# Problems on an antibody against a bacterial pleckstrin homology domain

The target is a pleckstrin homology domain-containing protein from Bacillaceae; the sequence shown may be only one domain of it. The binder is an antibody Fv with a heavy and a light chain. Every structure and every binding effect here is computed; nothing has been measured.

Target sequence: MRFIAQHPYIKVSRQIKWTEQKIIEEELSLILYEDRIETQFHVHYIRDVWDVSYKSTSAGTGLLYLHTRSGVNAFYVKQNPSQFIDHFIKIKASL

Starting design: VH: EVQLVESGGGLVQPGGSLRLSCAASGFTFSDYYMHWVRKAPGKGLEWVARILPRVGVTRYADSVKGRFTISADTSKNTAYLQMNSLRAEDTAVYYCSRSEYKSGFFLDYWGQGTLVTVSS VL: DIQMTQSPSSLSASVGDRVTITCRASQDIDDYLAWYQEKPGKAPKLLIYSASTLQSGVPSRFSGSRSGTDFTLTISSLQPEDFATYYCQQEYGILSTFGQGTKVEIK

Folding the sequences together gives this model.
Amino acid sequence: MRFIAQHPYIKVSRQIKWTEQKIIEEELSLILYEDRIETQFHVHYIRDVWDVSYKSTSAGTGLLYLHTRSGVNAFYVKQNPSQFIDHFIKIKASL
Amino acid sequence: EVQLVESGGGLVQPGGSLRLSCAASGFTFSDYYMHWVRKAPGKGLEWVARILPRVGVTRYADSVKGRFTISADTSKNTAYLQMNSLRAEDTAVYYCSRSEYKSGFFLDYWGQGTLVTVSS
Amino acid sequence: DIQMTQSPSSLSASVGDRVTITCRASQDIDDYLAWYQEKPGKAPKLLIYSASTLQSGVPSRFSGSRSGTDFTLTISSLQPEDFATYYCQQEYGILSTFGQGTKVEIK
Repeated sequence: MRFIAQHPYIKVSRQIKWTEQKIIEEELSLILYEDRIETQFHVHYIRDVWDVSYKSTSAGTGLLYLHTRSGVNAFYVKQNPSQFIDHFIKIKASL
Repeated sequence: EVQLVESGGGLVQPGGSLRLSCAASGFTFSDYYMHWVRKAPGKGLEWVARILPRVGVTRYADSVKGRFTISADTSKNTAYLQMNSLRAEDTAVYYCSRSEYKSGFFLDYWGQGTLVTVSS
Repeated sequence: DIQMTQSPSSLSASVGDRVTITCRASQDIDDYLAWYQEKPGKAPKLLIYSASTLQSGVPSRFSGSRSGTDFTLTISSLQPEDFATYYCQQEYGILSTFGQGTKVEIK
């Protein structure tokens, strides 16, 4: 277990039971390693991640964006991901 | 035909403000990062800022952070650069440029630029 | 920051000469490098992206190559319209950076 940082995100899904919809929230983690960021279903190698950015929607909540070769992926977060982003930036050596 | 047309340049005193506009046409605006790049007299190119208009996330060069704000209006296909607390070293031709969001940050089309002069 | 060191700062060459311009990155940037041409009074123009991919509409006398962190722009047979200033740009980092530029003068 050699991860550098992690940050929780919320996966929202819908469950249909009888004719009703339920909103299910599941807390998952973005995990930063020296060479990759792992999500629930995807691995994003650092060489293919051009940026990790954040846009706040309300106090402490917002969207974290992974800017990748396959597109821009959004993750709903309930805590400010500044420490996760700072670790990513250090790995990229852009600062 | 792709077009990027900058406007809003001019003469301003140190400490003043200007707002640059970049009107875009001929492409799907939401598929592109919009960038500002400047060229000061006797110097090379310097990247200034970018925005992804679809989601509104931004990045800035350290030389302008806290003073400049990039924004976009997707309904008008226009990017803006609000420049505050201007300094003599901000004197340059300012270019608008674009990069396709799945291709990274290479700048495949550039406007003709607008001149900003900061002088007392 | 990822620094791009471009050399030479200027050169003089004759029409028909093979011209080589180099750019060195301060760290590994994979093939995330672009080359631009700037002529007086005109906007920069993309020549090459991803180190070696020729942009549409750019003459085939332009080519790019990579060896580790060293990148080369080559003009195989210099034409009168090729005198300009050339810039490299790294595409790897969060903040874009350009080389200092190389002025190509025809003699």

Residues are numbered sequentially along each chain, not by an antibody scheme.

The site on the target combines strands (Trp50 to Lys55, Tyr65, His67, Thr68, Val72), loops (Ile46 to Asp48, Arg69 to Gly71, Ala93, Ser94) and a helix (Ile85, Phe88, Ile89, Lys92). It offers greasy and aromatic patches, basic side chains and an acidic one, Asp51. The starting design is the first reference. A variant replaces it only when predicted to bind better.

## The heavy loops and the light chain's third loop

Problem: Explain what heavy Arg54Leu, light Tyr92Glu and light Ile94Pro, made together, do to the predicted binding.

Solution: They impair it, by a large margin, and the reference stays. Heavy residue 54, in CDR-H2, has no steady contact before or after. In CDR-L3, light Tyr92 packs on target Arg47 and Lys92; Glu92 keeps the backbone hydrogen bond to Lys92 and adds a salt bridge to it, but loses Arg47. Light Pro94 still packs on Asp51 and gains Lys92, but leaves Phe88 and Ile89. Perhaps the new charge does not repay the lost aromatic ring, though three changes share the result.

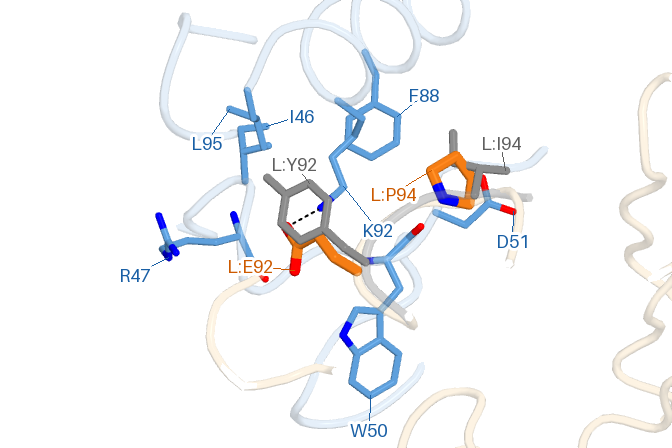
Light Tyr92Glu and Ile94Pro, old side chains gray and new ones orange, near target residues in blue including Arg47, Asp51, Phe88 and Lys92. Each close-up shows one of several predicted models, with close polar atoms joined by dashes; the text follows the consensus of the predictions, so the two can differ.

Problem: Is the predicted binding lower or higher after heavy Ser103Asn, in CDR-H3?

Solution: Much lower; the reference is kept. Ser103 only grazes target Trp50, and Asn103 has no steady contact at all. So small a contact does not explain so large a loss. The bulkier side chain may simply fit this spot poorly.

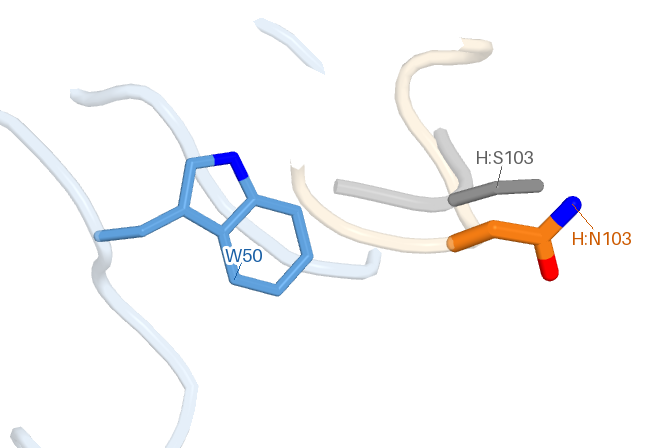
Heavy Ser103Asn beside target Trp50.

Problem: Kindly say what you would expect heavy Arg59Ile, heavy Gly104Phe and light Gly93Tyr together to do to the strength of binding.

Solution: Probably weaken it greatly, according to the prediction, so the reference remains. Heavy Arg59, in CDR-H2, forms a salt bridge with target Asp51, and its side chain hydrogen-bonds to the backbone of Val52. The two glycines, in CDR-H3 and CDR-L3, lightly touch Trp50. The variant's placement is too uncertain for its new contacts to be read. Isoleucine cannot carry the charge that pairs with Asp51, a plausible part of the loss, but the changes are not separated.

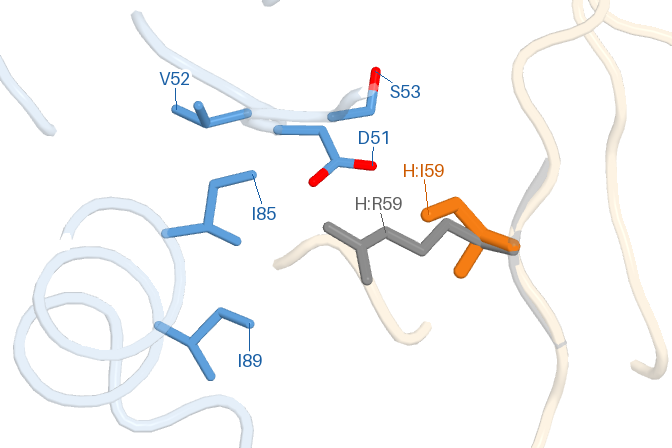
Heavy Arg59Ile, laid onto the earlier design's pose, near target Asp51, Val52 and Ser53.

## The light chain's edge

Problem: Is this binder improved by light Leu95Val, in CDR-L3?

Solution: It appears not; predicted binding is about the same, and the reference keeps Leu95. Neither side chain has a steady contact with the target. Elsewhere, light Asp30 loses its salt bridge with target Arg47, with no visible cost. Swapping one greasy residue for a slightly smaller one, away from the target, would be expected to matter little.

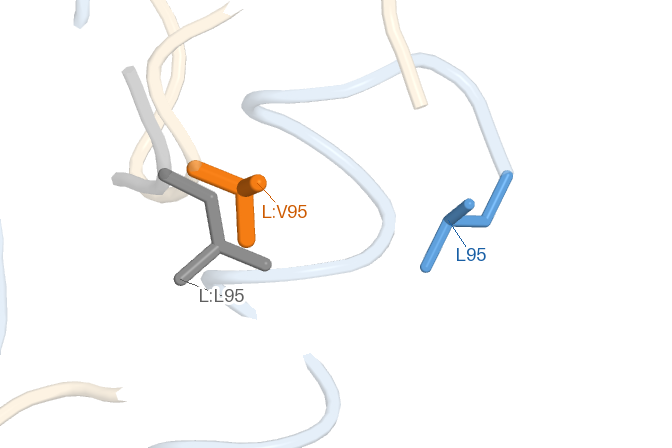
Light Leu95Val, with target Leu95 drawn.

Problem: What is the likely effect of light Tyr92Asn, made alone?

Solution: Likely a loss in binding, plain but not among the largest predicted; the reference stays. Asn92 keeps the backbone hydrogen bond to target Lys92 but no longer packs on Arg47 or Lys92. Light Gln27 gains a hydrogen bond to the backbone of Ala93, while light Asp30 again loses its salt bridge with Arg47. Since that same loss accompanied no change in the Leu95Val variant, the missing aromatic ring is the likelier reason.

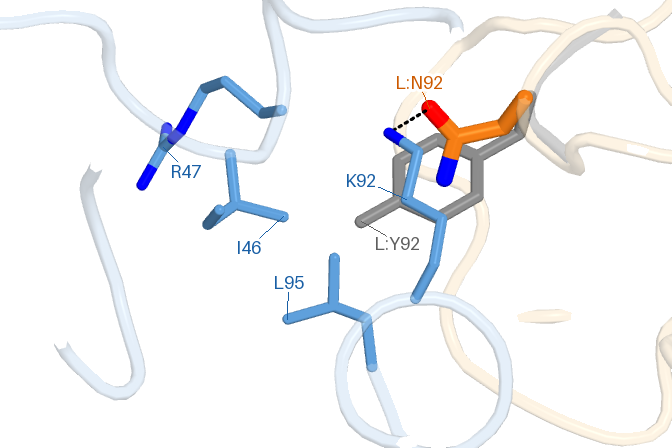
Light Tyr92Asn near target Arg47 and Lys92.

Problem: State whether light Gln27Thr, Tyr92Asp and Gly93Asn, made together, are favourable or unfavourable for binding.

Solution: Unfavourable, with a large predicted loss, and the reference is unchanged. In the reference, the side chain of light Gln27, in CDR-L1, hydrogen-bonds to the backbone of target Lys92 and packs on Ala93; light Tyr92 packs on Arg47 and Lys92; light Gly93 grazes Trp50. The new complex cannot be placed reliably, so the fate of these contacts is unknown. Threonine is shorter than glutamine and may not reach as far, but no single change can be blamed.

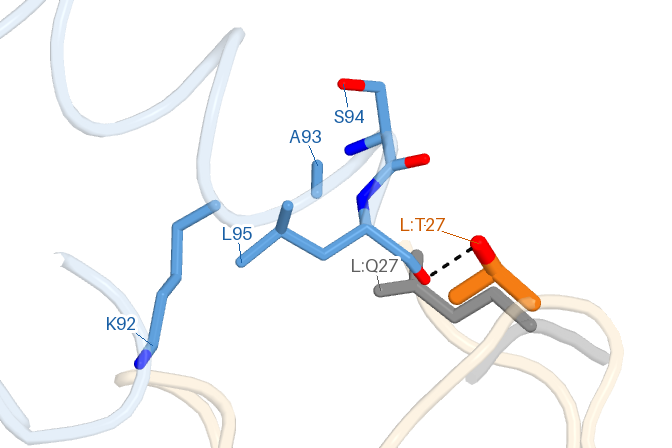
Light Gln27Thr near target Lys92, Ala93 and Ser94.

## The heavy chain's third loop

Problem: Explain what heavy Lys102Gly, in CDR-H3, does to the predicted binding.

Solution: It impairs binding severely, and the reference keeps Lys102. The lysine packs on target Gly71; the glycine only brushes Trp50, Thr68 and Arg69. Neighbouring heavy Tyr101 moves closer, packing on Val72 and hydrogen-bonding to its backbone, but this does not rescue the variant. Glycine has no side chain with which to cover the target, which is probably why.

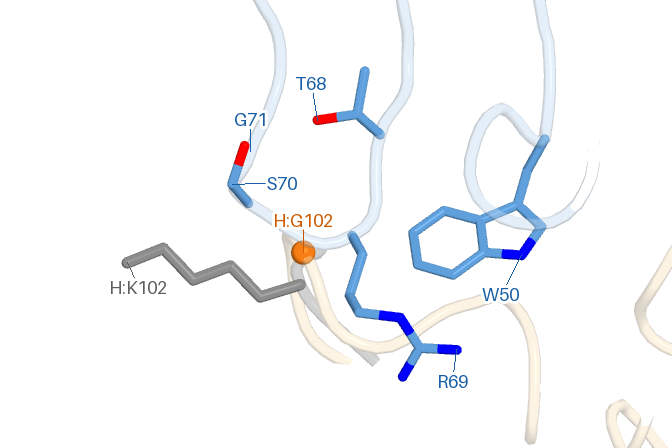
Heavy Lys102Gly near target Arg69, Ser70 and Gly71.

Problem: Is predicted binding lower or higher after heavy Lys102Tyr, heavy Ser103Asp and light Leu95Tyr together?

Solution: Far lower; the reference is retained. Tyr102 still packs on target Gly71, Asp103 touches Trp50 and Arg69 only lightly, and light Tyr95 makes no steady contact. Elsewhere, light Ile94 gains packing on Lys92, heavy Leu52 loses Val72, and light Asp30 comes close to target Asp48. Those two negative charges should repel, which may contribute, but the contacts do not fully explain the drop or divide it among the changes.

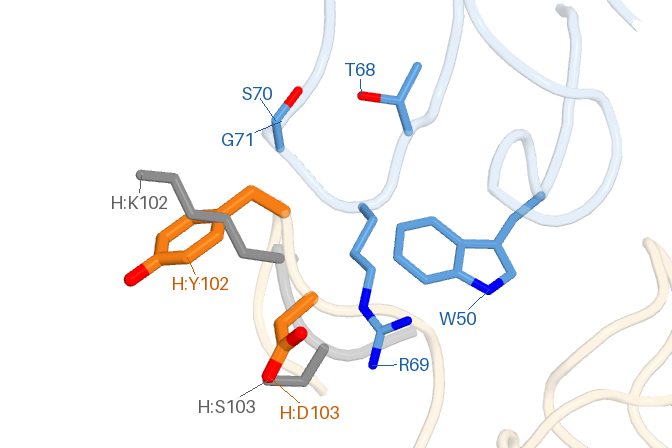
Heavy Lys102Tyr and Ser103Asp near target Trp50, Arg69 and Gly71.

Problem: Kindly say what you would expect heavy Tyr101Ile to do to the strength of binding.

Solution: Probably strengthen it: the prediction is plainly better, and this variant becomes the reference. Tyr101 only skims target Trp50, Thr68, Gly71 and Val72. Ile101 packs on Gly71, and its backbone hydrogen-bonds to Trp50. Next to it, heavy Lys102 gains packing on Ser70, while heavy Arg59 loses its packing on Asp51. A compact, greasy side chain may settle here more easily than a large ring.

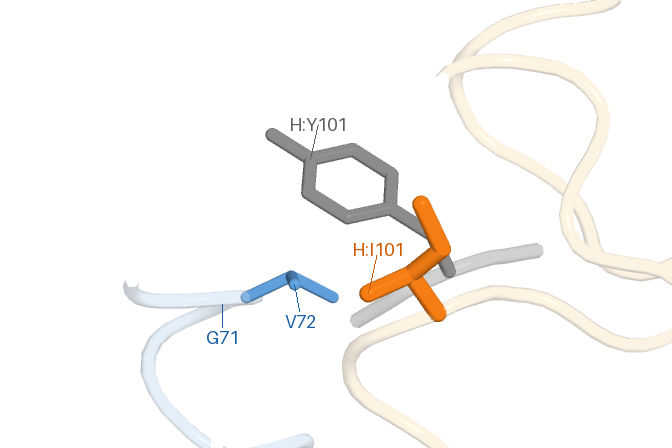
Heavy Tyr101Ile near target Gly71 and Val72.

## Where both chains meet the strands and helix

Problem: With heavy Ile101 now in the reference, is the binder improved by heavy Val55Ala, heavy Lys102Gly and light Ile94Leu together?

Solution: It appears not; predicted binding is far worse and the reference stands. In CDR-H2, Ala55 still packs on target Tyr65 but loses the backbone hydrogen bond to Lys55. Lys102 packs on Arg69, Ser70 and Gly71, where Gly102 makes only light touches. Light Leu94 keeps Asp51 and Ile89 but loses Phe88. Heavy Arg59 regains packing on Asp51, while heavy Ile101 loses its backbone bond to Trp50. Lys102Gly was costly alone in the earlier reference, so the missing side chain probably contributes here too.

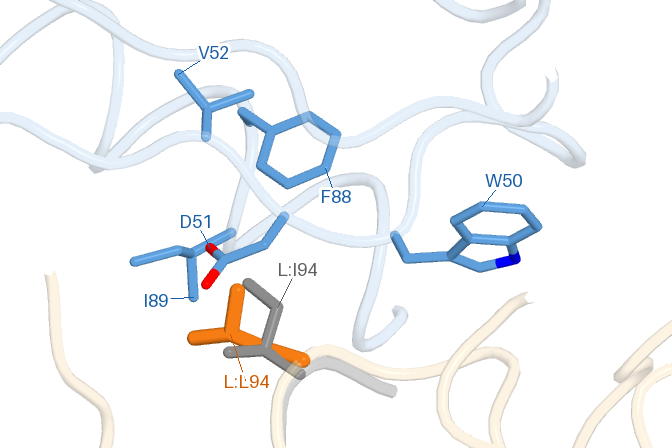
Light Ile94Leu near target Asp51, Phe88 and Ile89.

Problem: What is the likely effect of heavy Arg54Lys, light Glu91Tyr and light Ile94Val together?

Solution: Likely a gain in binding, plainly predicted, and all three changes pass into the reference. Yet the contacts do not explain it. Heavy Arg54 brushes target Val72 and Lys54 has no steady contact; light residue 91, in CDR-L3, has none before or after. Light Val94 keeps Asp51 and Phe88 but gives up Ile89, and light Gln27 no longer packs on Ser94. The smaller valine is evidently tolerated in this combination, but the gain cannot be assigned to any one change.

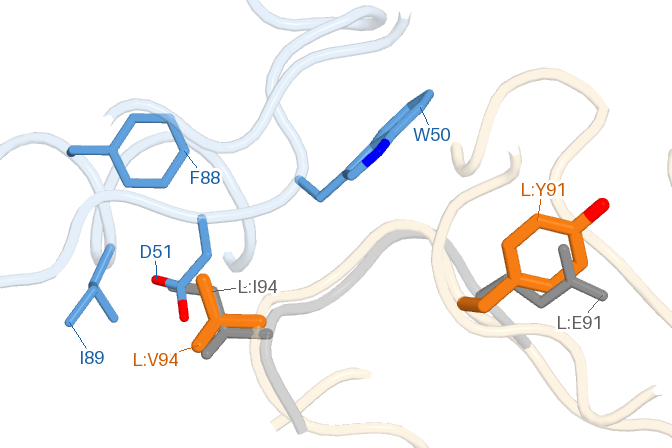
Light Ile94Val and Glu91Tyr near target Asp51, Phe88 and Ile89.

Problem: State whether heavy Val55Arg, heavy Lys102Thr and light Tyr92Asp together are favourable or unfavourable for binding to the target.

Solution: Unfavourable, by a wide predicted margin; the reference is not replaced. Arg55 keeps both the backbone bond to target Lys55 and the packing on Tyr65. Thr102 packs on Arg69 alone, losing Ser70 and Gly71. Light Asp92 gains salt bridges with Arg47 and Lys92 and keeps its backbone bond, but loses its packing on Lys92. Elsewhere, heavy Ile101 trades its backbone bond to Trp50 for packing on Val72; heavy Arg59 gains packing on Asp51 and light Val94 on Lys92, while light Gln27 leaves Ala93. Threonine is shorter than lysine and covers less of the loop, one possible reason among several.

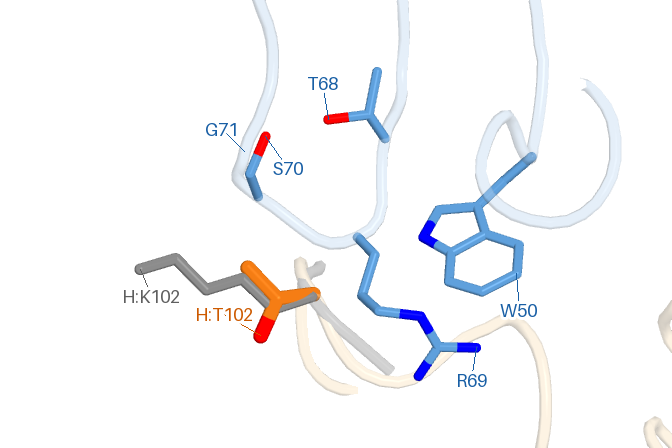
Heavy Lys102Thr near target Arg69, Ser70 and Gly71.

## The aromatic centre and its surroundings

Problem: Explain what heavy Phe105Pro, light Tyr32Ala and light Val94Leu do together to the predicted binding.

Solution: They impair it greatly, and the reference holds. In CDR-H3, Pro105 still packs on target Trp50, as Phe105 does. Light Leu94 keeps Asp51 and Phe88 and adds Ile89 and Lys92. But light Tyr32, in CDR-L1, packs on Arg47 and Trp50 and hydrogen-bonds through its side chain to Arg69 and to the backbone of Arg47; Ala32 keeps none of this. Heavy Ile101 also loses its backbone bond to Trp50. Alanine is too small and nonpolar to replace the tyrosine, a likely contributor, though not an isolated one.

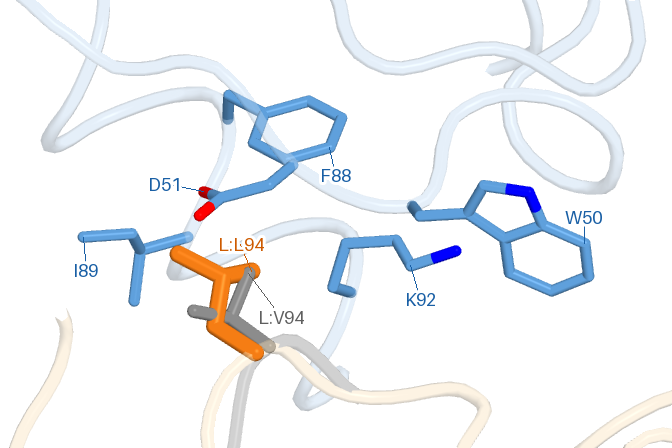
Light Val94Leu near target Asp51, Phe88, Ile89 and Lys92.

Problem: Is predicted binding lower or higher after heavy Val55Gln, heavy Arg59Thr and heavy Gly104Met together?

Solution: Much lower, so the reference carries on. Val55 packs on target Tyr65 with a backbone bond to Lys55, Arg59 holds its salt bridge with Asp51 and its bond to the backbone of Val52, and Gly104 grazes Trp50. The model does not settle on a trustworthy placement for the variant, so its contacts cannot be compared. Threonine has no charge to pair with Asp51, which may account for part of the loss.

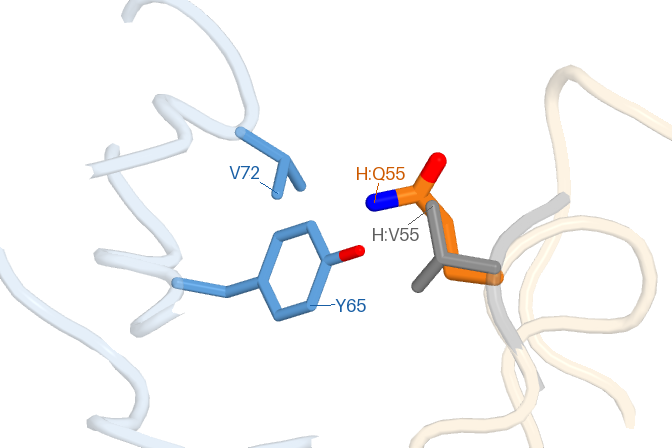
Heavy Val55Gln, laid onto the earlier design's pose, near target Tyr65 and Val72.

Problem: Kindly say what you would expect light Tyr32Lys, made alone, to do to the strength of binding, if anything.

Solution: Probably nothing: predicted binding is about the same, and the reference keeps Tyr32. The side chain of Lys32 still hydrogen-bonds to the backbone of target Arg47 and packs on Trp50, but loses its packing on Arg47 and its bond to Arg69. Light Asp30 now packs on Arg47. Lysine is long and polar enough to preserve part of the tyrosine's role, which may be why little changes.

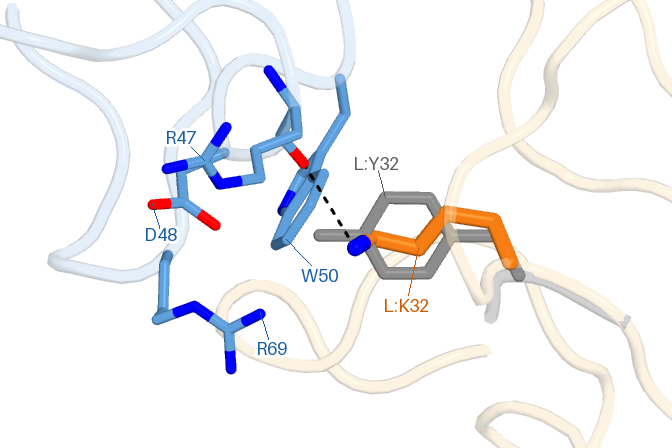
Light Tyr32Lys near target Arg47, Trp50 and Arg69.

## The best design and what the site wants

The last reference is the overall best. It differs from the start by heavy Arg54Lys and Tyr101Ile and light Glu91Tyr and Ile94Val, and its predicted binding is far better than the starting design's.

Final design: VH: EVQLVESGGGLVQPGGSLRLSCAASGFTFSDYYMHWVRKAPGKGLEWVARILPKVGVTRYADSVKGRFTISADTSKNTAYLQMNSLRAEDTAVYYCSRSEIKSGFFLDYWGQGTLVTVSS VL: DIQMTQSPSSLSASVGDRVTITCRASQDIDDYLAWYQEKPGKAPKLLIYSASTLQSGVPSRFSGSRSGTDFTLTISSLQPEDFATYYCQQYYGVLSTFGQGTKVEIK

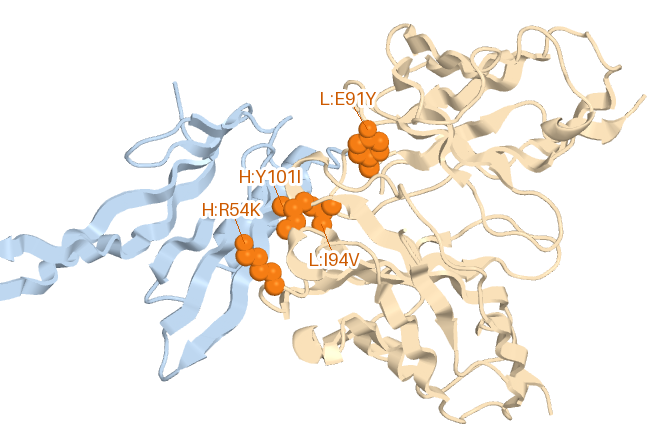
The whole final complex, target pale blue and binder pale orange, with the side chains that differ from the start as orange spheres.

The predictions favor a binder that meets Asp51 with positive charge. Heavy Arg50 and Arg59 both do so; Arg50 was never varied, and both replacements of Arg59 by uncharged residues came with large losses, though always alongside other changes. Heavy Tyr33 on His67, Leu52 on Val72 and Val57 on Ser53 and Tyr65 belong to the modelled interface too, but remain untested.

Around Arg69 to Gly71, heavy position 102 wants a long side chain: lysine is favored, and glycine is costly even alone. Heavy position 101 favors compact, greasy isoleucine over tyrosine. Heavy Ser103 is best left small; asparagine alone was costly.

On the light chain, position 92 wants an aromatic ring near Lys92. Asparagine alone was worse, and acidic replacements fared badly in combinations despite new salt bridges in two of them. Position 94 suits a modest greasy side chain against Asp51 and Phe88, with valine in the best design, though its own effect was never isolated. Position 32 accepts tyrosine or lysine; alanine is doubtful. Avoid, above all, trading side chains that cover the target for ones too short to reach it, and do not assume that an added salt bridge will make up the difference.